Designing a nanobody against 8-oxo-dGTP diphosphatase

How can a binder cover exposed aromatic rings and prolines while also satisfying the acidic side chains and backbone groups scattered among them? Burying greasy surface is favorable, but burying a polar group without a partner is costly. This site on an 8-oxo-dGTP diphosphatase from Erwiniaceae poses both problems across its loops, strands and a helix. All structures and binding effects described here are computed, and none has been measured.

Target sequence: MRKNSVSDFEFTGVKLALIYRDKIVVIRRDNNPNIPYPDMYDVTGGTREGNETPMECAFREAREELNLSLTSELVIWMKNYSDHPQGYFMVCNIERYHVDSMRLGNEGQYISLMDLNNFLKSENVVPFVKARLNDYITS

Starting nanobody sequence: EVQLVESGGGLVQAGGSLRLSCAASGSIALVLDAGWYRQAPGKQRVVVASILSSGEPFYSNSVKGRFTISRDNAKNTVYLQMNSLKPEDTAVYYCWLLPDFDTYYWGQGTQVTVSS

Here is the predicted structure of the unmutated complex.
């Protein structure tokens, strides 16, 4: 079967929402005034390294930031946007054993499981993350 | 490296209006997110408004209905129209750009002072 993947031309980073039932894995951004959106709720992700595909980048970031080993069958949605084609946004369904094994890595203040509806209503969520996640919810 | 130059700050009476401008030295057409933070005396810098690459705006609850953010990609400029200003809007306002998830630039800030 020939895959018609979204172009991996020039992508520079990914964000990945991890959903467990009605909850989402949240990372609280560092309270550092020199970064964008300090002290706000974010999802995992980050910058492409080497010649990674978007999935490889997302899975490396999840391993580094959350101590999670994810596989491609967990990815239920992935989108690249024409107004920001260098970025990908992905959604994974995760299982209880992922939740039980999560540990915060070297960035962020803490991780938590937040009710998805509360996350989407919160003023403290990074705006582009909220917009992308809403796109998934309404697709 | 992108340089950001803010303008439009100053002293205004409560109920008045100001328009802030942030001119970027490079293209903002595909910039993921752009916006304004403010830092009131003795407080931490907090988000005021942002505008995505799609044109979708976001506002903090304290400014909704009073402030309008916009971007003009042809001029590489981000604007903040501030109406119905209150003394609690007094702050240094910082423009910022987020071209990507981990790359960001800040302006030097412009003072807005709202007198009662």
């Amino acid at each position: 079967m020939r895959k018609n993947s979204v172009s991996d031309f020039e992508f520079t980073g990914v964000k990945l929402a991890l959903i467990y039932r009605d909850k989402i894995v949240v990372i609280r951004r560092d309270n550092n005034p020199n970064i964008p959106y300090p002290d706000m709720y974010d999802v995992t992700g980050g910058t492409r390294e080497g010649n990674e595909t978007p999935m490889e980048c997302a899975f490396r970031e999840a391993r580094e930031e959350l101590n999670l080993s994810l596989t491609s069958e967990l990815v239920i949605w992935m989108k690249n946007y024409s107004d920001h084609p260098q970025g990908y946004f992905m959604v994974c369904n995760i299982e209880r054993y992922h939740v039980d094994s999560m540990r915060l890595g070297n960035e962020g203040q803490y991780i938590s499981l937040m009710d998805l509806n509360n996350f989407l209503k919160s003023e403290n969520v990074v705006p582009f993350v909220k917009a992308r996640l809403n796109d998934y919810i309404t697709s | 490296e992108v340089q950001l130059v803010e303008s439009g700050g100053g002293l205004v009476q409560a109920g008045g209006s100001l328009r802030l401008s942030c001119a970027a030295s490079g293209s903002i057409a595909l910039v993921l997110d752009a916006g304004w933070y403010r830092q009131a005396p003795g407080k931490q810098r907090v988000v005021v408004a942002s505008i995505l690459s799609s044109g979708e705006p976001f506002y903090s609850n304290s400014v909704k209905g009073r402030f309008t953010i916009s971007r003009d990609n042809a001029k590489n400029t981000v604007y903040l129209q501030m109406n119905s200003l209150k003394p609690e809007d007094t702050a240094v306002y910082y423009c910022w750009l987020l071209p990507d998830f981990d790359t960001y630039y800040w302006g030097q800030g412009t003072q807005v002072t709202v007198s009662s």

Numbering runs sequentially along each chain and follows no antibody scheme. Mutations are always in the nanobody, whose binding loops are CDR1, CDR2 and CDR3. Each round modifies the best design so far and is compared with it.

1. Q: What happens with L to T at position 32 in CDR1 and S to N at position 54 in CDR2? A: The pair is predicted to be very harmful and is dropped. Binder L32 normally rests against target H84 and F128, while binder S54 only grazes target D83. The variant has no reliable docking position, perhaps because the smaller, more polar threonine covers those rings poorly.

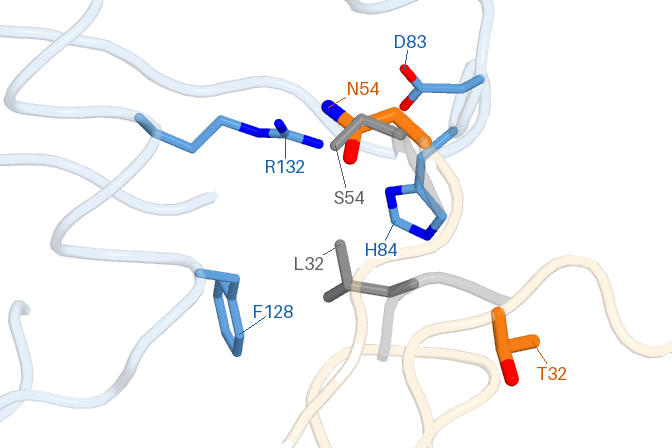
L to T at position 32 and S to N at position 54 near target D83, H84 and F128, with old side chains gray, new ones orange and target residues blue. Each close-up shows one of several predicted models, with close polar atoms joined by dashes; the text goes by what most predictions agree on, which may be fewer bonds.

2. Q: How does the design respond to L to V at position 32, D to E at position 33 and, in CDR3, Y to R at position 104? A: The modelled interface deteriorates sharply, leaving no dependable arrangement. Binder D33 ordinarily hydrogen-bonds to target Y37, and binder Y104 lies along target N34, I35 and P36. Valine shortens a hydrophobic side chain, glutamate extends an acid and arginine replaces a ring with a charge. Any could be responsible.

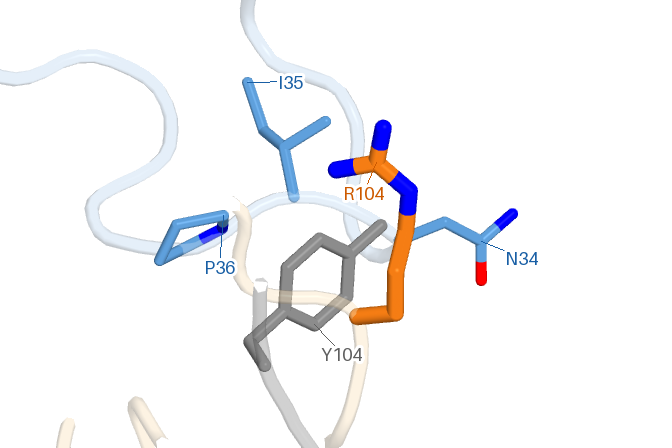
Y to R at position 104 beside target N34, I35 and P36.

3. Q: What follows from L to Q at position 32, L to V at position 52 and F to D at position 101? A: These are predicted to weaken binding greatly, and the complex becomes uncertain. Both original leucines contact target F128. Binder F101, in CDR3, nestles among target G13, V14, K15, H84, G87 and F128. An aspartate there would probably shed water at great cost while filling little of the space.

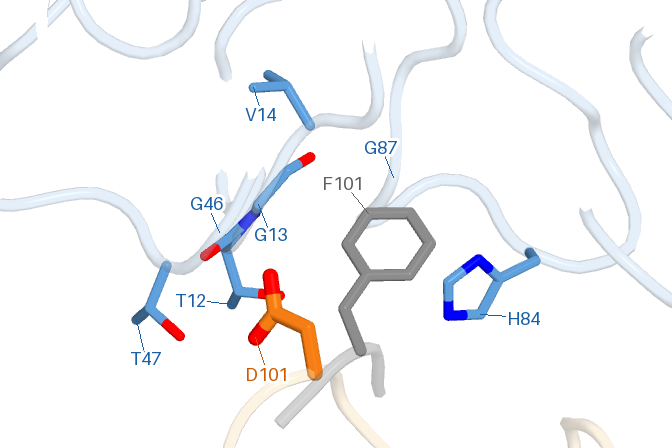
F to D at position 101 among target G13, V14, H84 and G87.

4. Q: What about L to S at position 32, S to H at position 54 and F to Q at position 101? A: The set is predicted to be severely damaging, with no convincing fit. Glutamine avoids aspartate's charge, but the binder still gives up both hydrophobic side chains that flank target H84 and F128. That loss is a plausible cause, though the histidine may contribute.

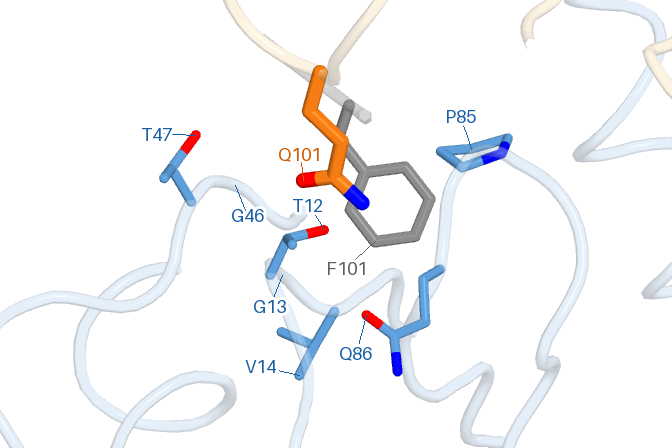
F to Q at position 101 near target G13, V14 and G46.

5. Q: In CDR2, what comes of S to E at position 53 and S to A at position 54? A: The modelled interface deteriorates badly and cannot be placed with confidence. Binder S53 normally sits against target D83 and hydrogen-bonds to it. Glutamate would replace a small donor with a negative charge, which the target's aspartate probably repels.

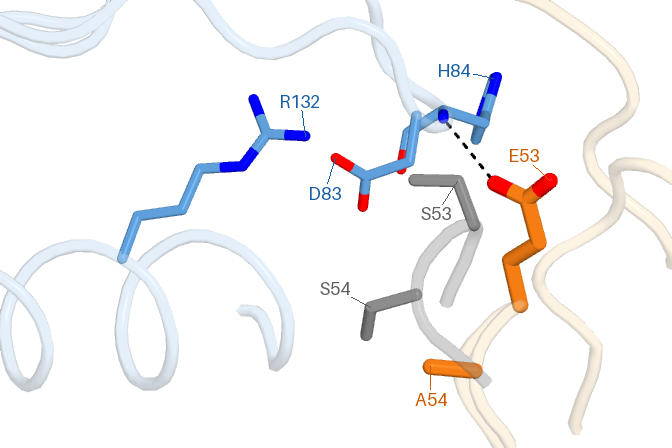
S to E at position 53 and S to A at position 54 near target D83 and R132.

6. Q: How do S to L at position 53 and D to N at position 102 fare? A: Together they are predicted to be very harmful, and no clear binding mode emerges. Leucine cannot keep the serine's hydrogen bond to target D83. Binder D102, in CDR3, normally bonds to the side chain and backbone of target T47, and an amide may alter that pattern. Their effects cannot be separated.

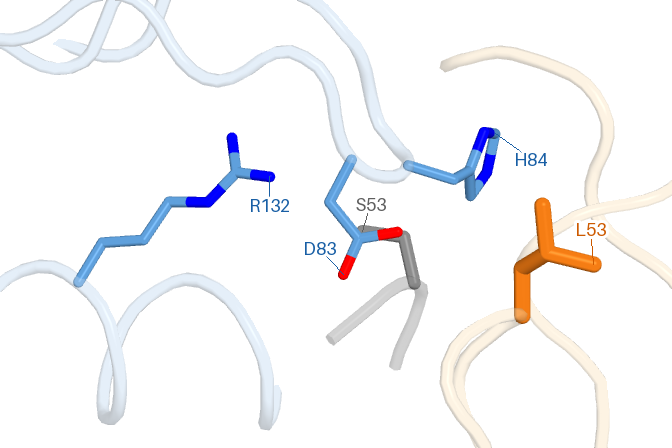
S to L at position 53 near target D83, H84 and R132.

7. Q: What results from D to G at position 33, S to E at position 53 and D to N at position 102? A: Binding is predicted to weaken drastically, with the docking unresolved. Glycine removes the side chain that bonds to target Y37, while glutamate again brings an acid toward target D83. Disturbing polar contacts from every CDR at once may leave little to orient the binder.

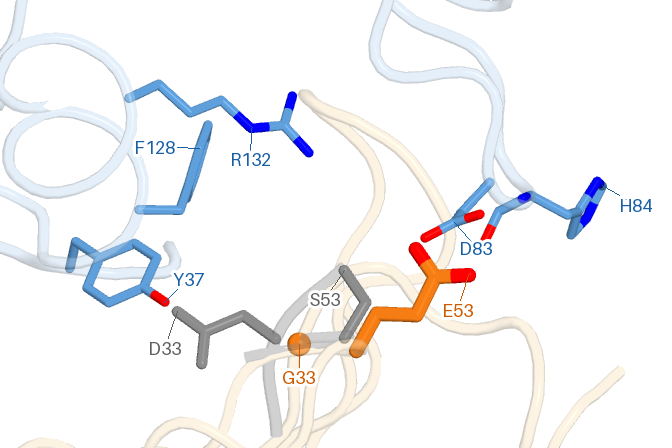
S to E at position 53 and D to G at position 33, with target Y37, D83 and F128.

8. Q: What is the effect of L to A at position 52 and F to G at position 101? A: This pair is predicted to be highly damaging and yields no trustworthy complex. Both original side chains touch target F128, and binder F101 also reaches the strand at target G13 to K15. Trimming them probably leaves hydrophobic surface uncovered, and glycine may loosen CDR3.

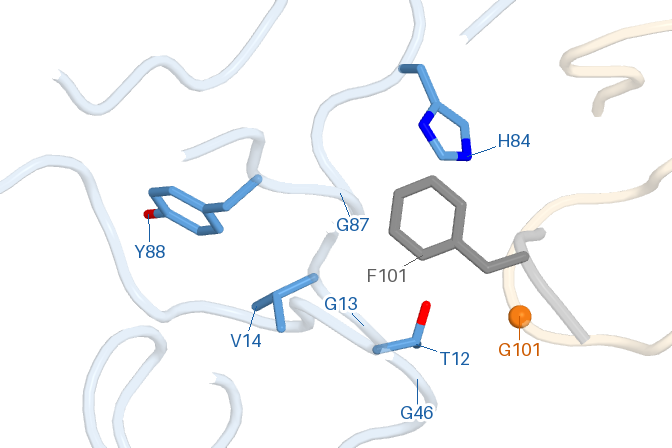
F to G at position 101 near target G13, V14, H84 and G87.

9. Q: Within CDR3, what happens with P to Y at position 99, D to T at position 100 and F to L at position 101? A: The modelled interface deteriorates greatly, and its geometry is left in doubt. The backbone of binder P99 normally hydrogen-bonds to target H84, and binder D100 bonds to target T12. Leucine stays hydrophobic but lacks phenylalanine's flat face. That may matter, as may a reshaped loop.

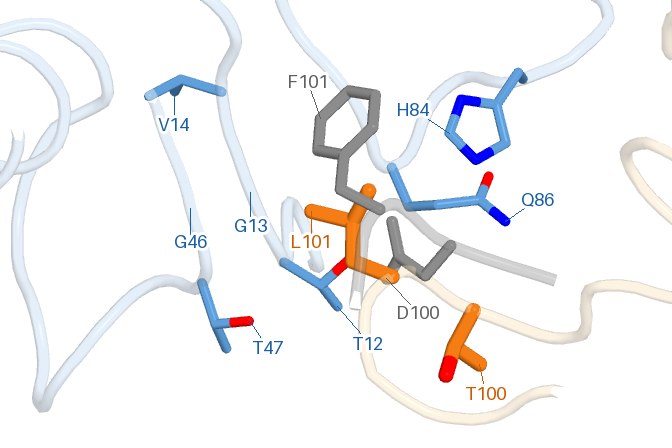
F to L at position 101 and D to T at position 100 near target T12, G13 and H84.

10. Q: In CDR1, what follows from L to N at position 30 and V to A at position 31? A: The pair is predicted to strengthen binding and becomes the best design so far. Binder L30 rests on target D83 and P85, with a backbone hydrogen bond to Q86. Asparagine keeps the P85 and Q86 contacts, bonds to the backbone of D83 and uses its own backbone to bond to H84. Binder A31 brushes H84, where valine has no steady contact. Better polar pairing with this target loop is the likely gain, though neither mutation is tested alone.

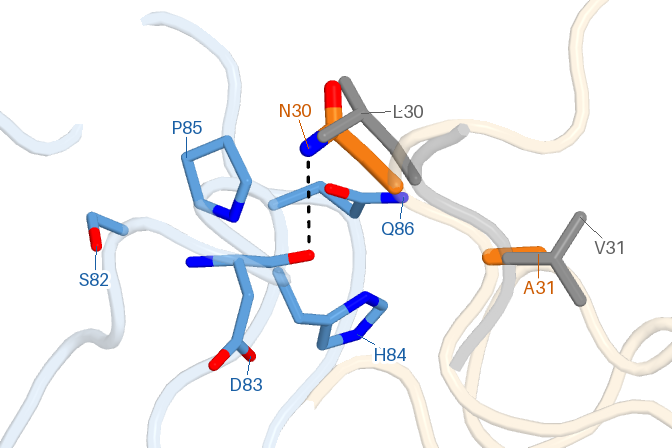
L to N at position 30 and V to A at position 31 beside target D83, H84, P85 and Q86.

11. Q: What do P to K at position 99 and Y to F at position 104 do? A: They are predicted to be harmless but bring no clear gain, so neither is kept. Binder P99's backbone bond, now to target Q86, gives way to lysine's faint contact with H84 and Q86. Phenylalanine still covers target I35 and P36 but loses N34, including tyrosine's hydrogen bond to its backbone. Binder F101 also leaves target G87. These lost contacts appear dispensable here.

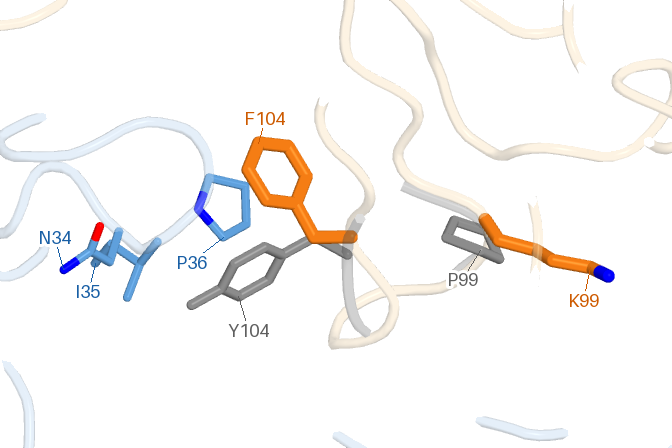
Y to F at position 104 and P to K at position 99, with target N34, I35 and P36.

12. Q: How about A to S at position 29, S to R at position 54 and D to E at position 100? A: The combination is predicted to be very harmful, with no settled placement. Binder A29, in CDR1, and S54 only skim target D83, while binder D100 now bonds to target T12 and H84. Glutamate may overreach those partners, or arginine may crowd the edge. The contacts do not say which.

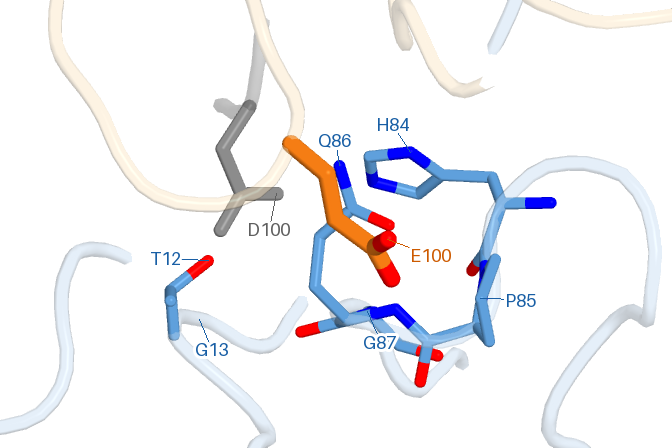
D to E at position 100 near target T12, H84 and Q86.

13. Q: What comes of L to P at position 32 and L to H at position 98? A: Binding is predicted to weaken sharply, and no credible complex forms. These leucines approach target F128 from CDR1 and CDR3, with binder L32 also touching target H84. Proline restricts the backbone and histidine adds polarity, so either could spoil the hydrophobic cluster.

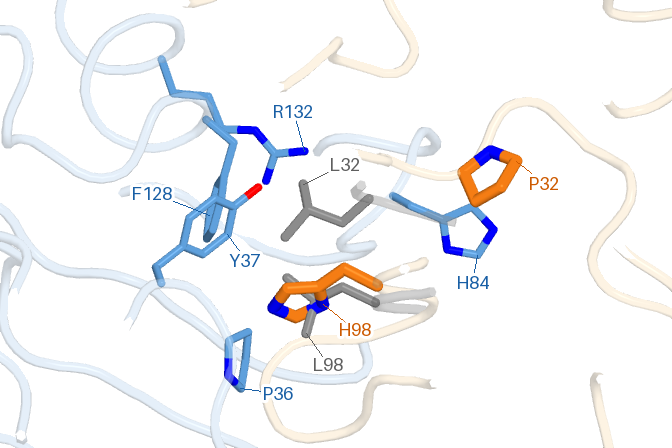
L to H at position 98 and L to P at position 32 near target Y37, H84 and F128.

14. Q: What happens with L to I at position 32 and D to W at position 33? A: The pair is predicted to be severely damaging and leaves the docking uncertain. Isoleucine branches closer to the backbone, which may change the fit against target H84 and F128. Tryptophan is probably too bulky to reproduce aspartate's close hydrogen bond to target Y37.

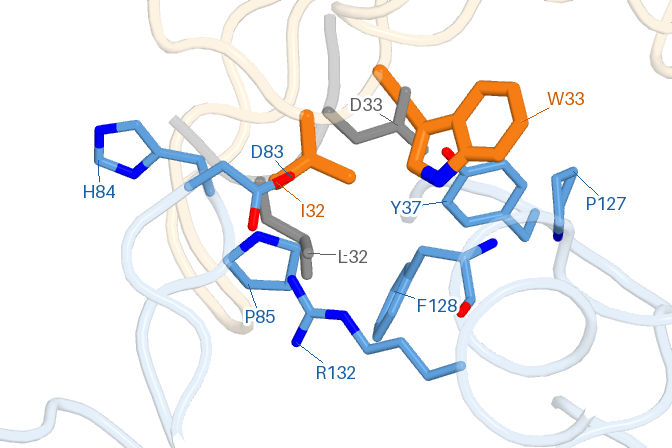
L to I at position 32 and D to W at position 33 near target Y37, H84 and F128.

15. Q: How does the design fare with E to S at position 56, D to Y at position 100 and Y to F at position 104? A: The modelled interface deteriorates greatly. Binder position 56, in CDR2, loses its slight touch on target A131. Binder Y100 leans on target Q86 in place of aspartate's bonds to T12 and H84, and binder F104 retains only target P36. Binder L98 gains target Y37, but binder V47 loses it, and binder N30 and P99 lose their bonds to target D83 and Q86. Since F104 is tolerated in round 11, Y100 is the likelier cause.

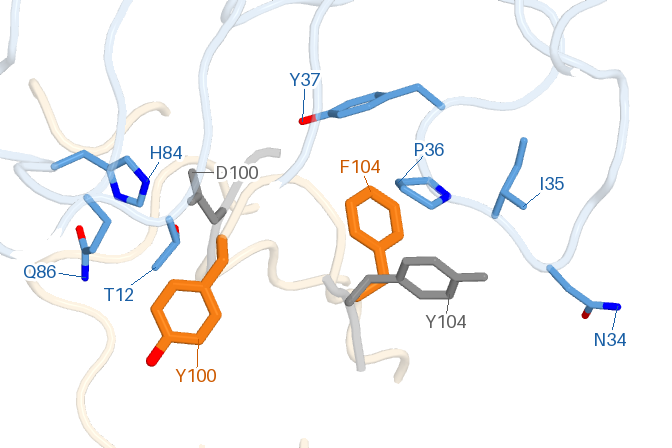
Y to F at position 104 and D to Y at position 100, with target T12, P36, H84 and Q86.

16. Q: What results from E to I at position 56, D to S at position 102 and Y to H at position 104? A: The set is predicted to be advantageous and is carried forward. Binder I56 grazes target A131, as glutamate does. Binder S102 gives up the hydrogen bonds to target T47 and merely brushes it and P36. Binder H104 keeps the bond to target N34's backbone and still covers I35 and P36. Binder L98 shifts from target F128 to target Y37, which loses its contacts with binder framework residues Y37 and V47. The contacts do not explain the gain, though shedding negative charge near an acidic target may help.

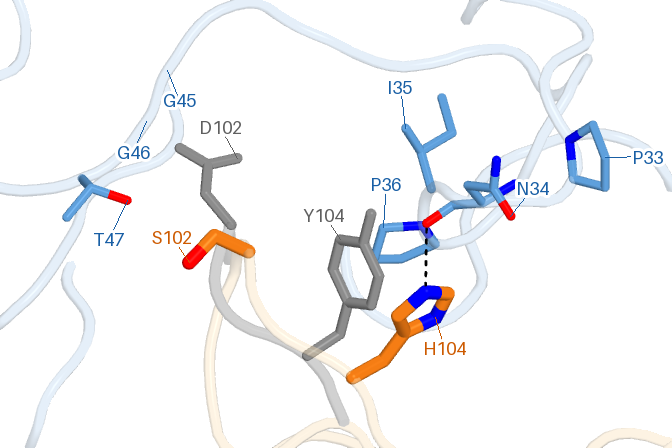
Y to H at position 104 and D to S at position 102 near target N34, I35, P36 and T47.

17. Q: What is the effect of N to H at position 30 and P to R at position 99? A: The modelled interface improves, and both mutations are kept. Histidine preserves asparagine's hydrogen bonds with target D83 and H84 and its contact with P85. It no longer rests on D83 but reaches target F9. Arginine, like the proline at this stage, only skims target H84 and Q86. The added ring contact plausibly helps, although arginine's charge could too.

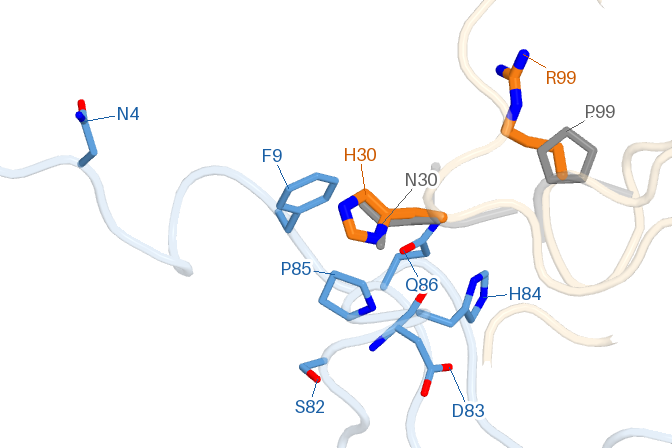
N to H at position 30 and P to R at position 99, with target F9, D83, H84 and P85.

18. Q: What follows from D to R at position 33 and L to G at position 98? A: They are predicted to be very harmful and are discarded, with no reliable complex to inspect. Binder D33 bonds to target Y37, while binder L98 lies against that ring and target P36. Swapping a short acid for a long base and removing the leucine probably undoes the fit around this tyrosine.

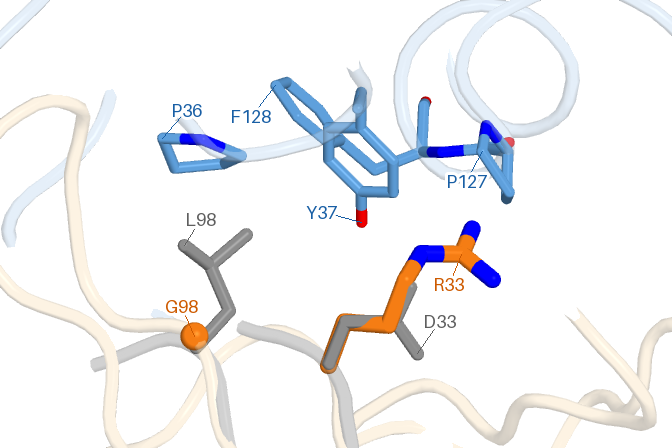
D to R at position 33 and L to G at position 98 near target P36 and Y37.

The best design overall comes from round 17 and carries H30, A31, I56, R99, S102 and H104. Its interface is confidently modelled, and it is predicted to bind far better than the starting nanobody.

Final nanobody sequence: EVQLVESGGGLVQAGGSLRLSCAASGSIAHALDAGWYRQAPGKQRVVVASILSSGIPFYSNSVKGRFTISRDNAKNTVYLQMNSLKPEDTAVYYCWLLRDFSTHYWGQGTQVTVSS

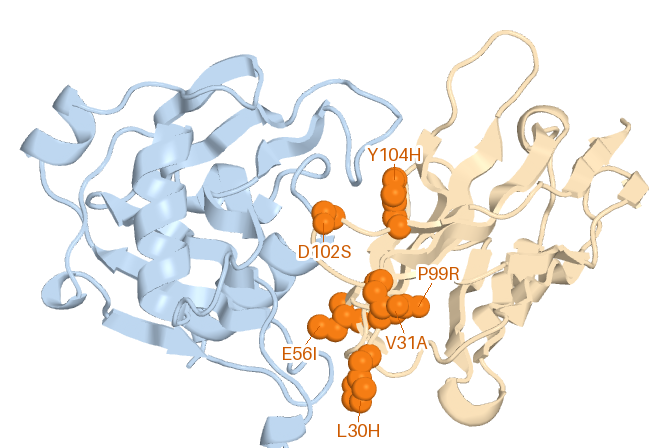
The whole final complex, with the target pale blue, the binder pale orange and side chains that differ from the start as orange spheres.

What does this target want from a binder? The predictions favor a hydrophobic center. Binder F101 lays an aromatic ring against target G13, V14, K15, G46 and F128. Binder L32 and L52 also cover target F128, binder F58 meets target P127, and binder W96 and L98 cover target Y37.

Around that center, the predictions favor compact hydrogen-bonding side chains: binder D33 for target Y37, and binder S53 for target D83. Histidine suits binder positions 30 and 104, where its ring can lie on a target proline while bonding to the nearby backbone. In the framework, binder N61 hydrogen-bonds to target E123, and binder K64 forms a salt bridge with it.

The predictions argue against shrinking the central side chains or making them polar, placing an acid beside target D83, or adding bulk at binder positions 33 and 100. Binder positions 30, 31, 56, 99, 102 and 104 offer more freedom. Because every round combines mutations, these preferences remain inferences about each individual position.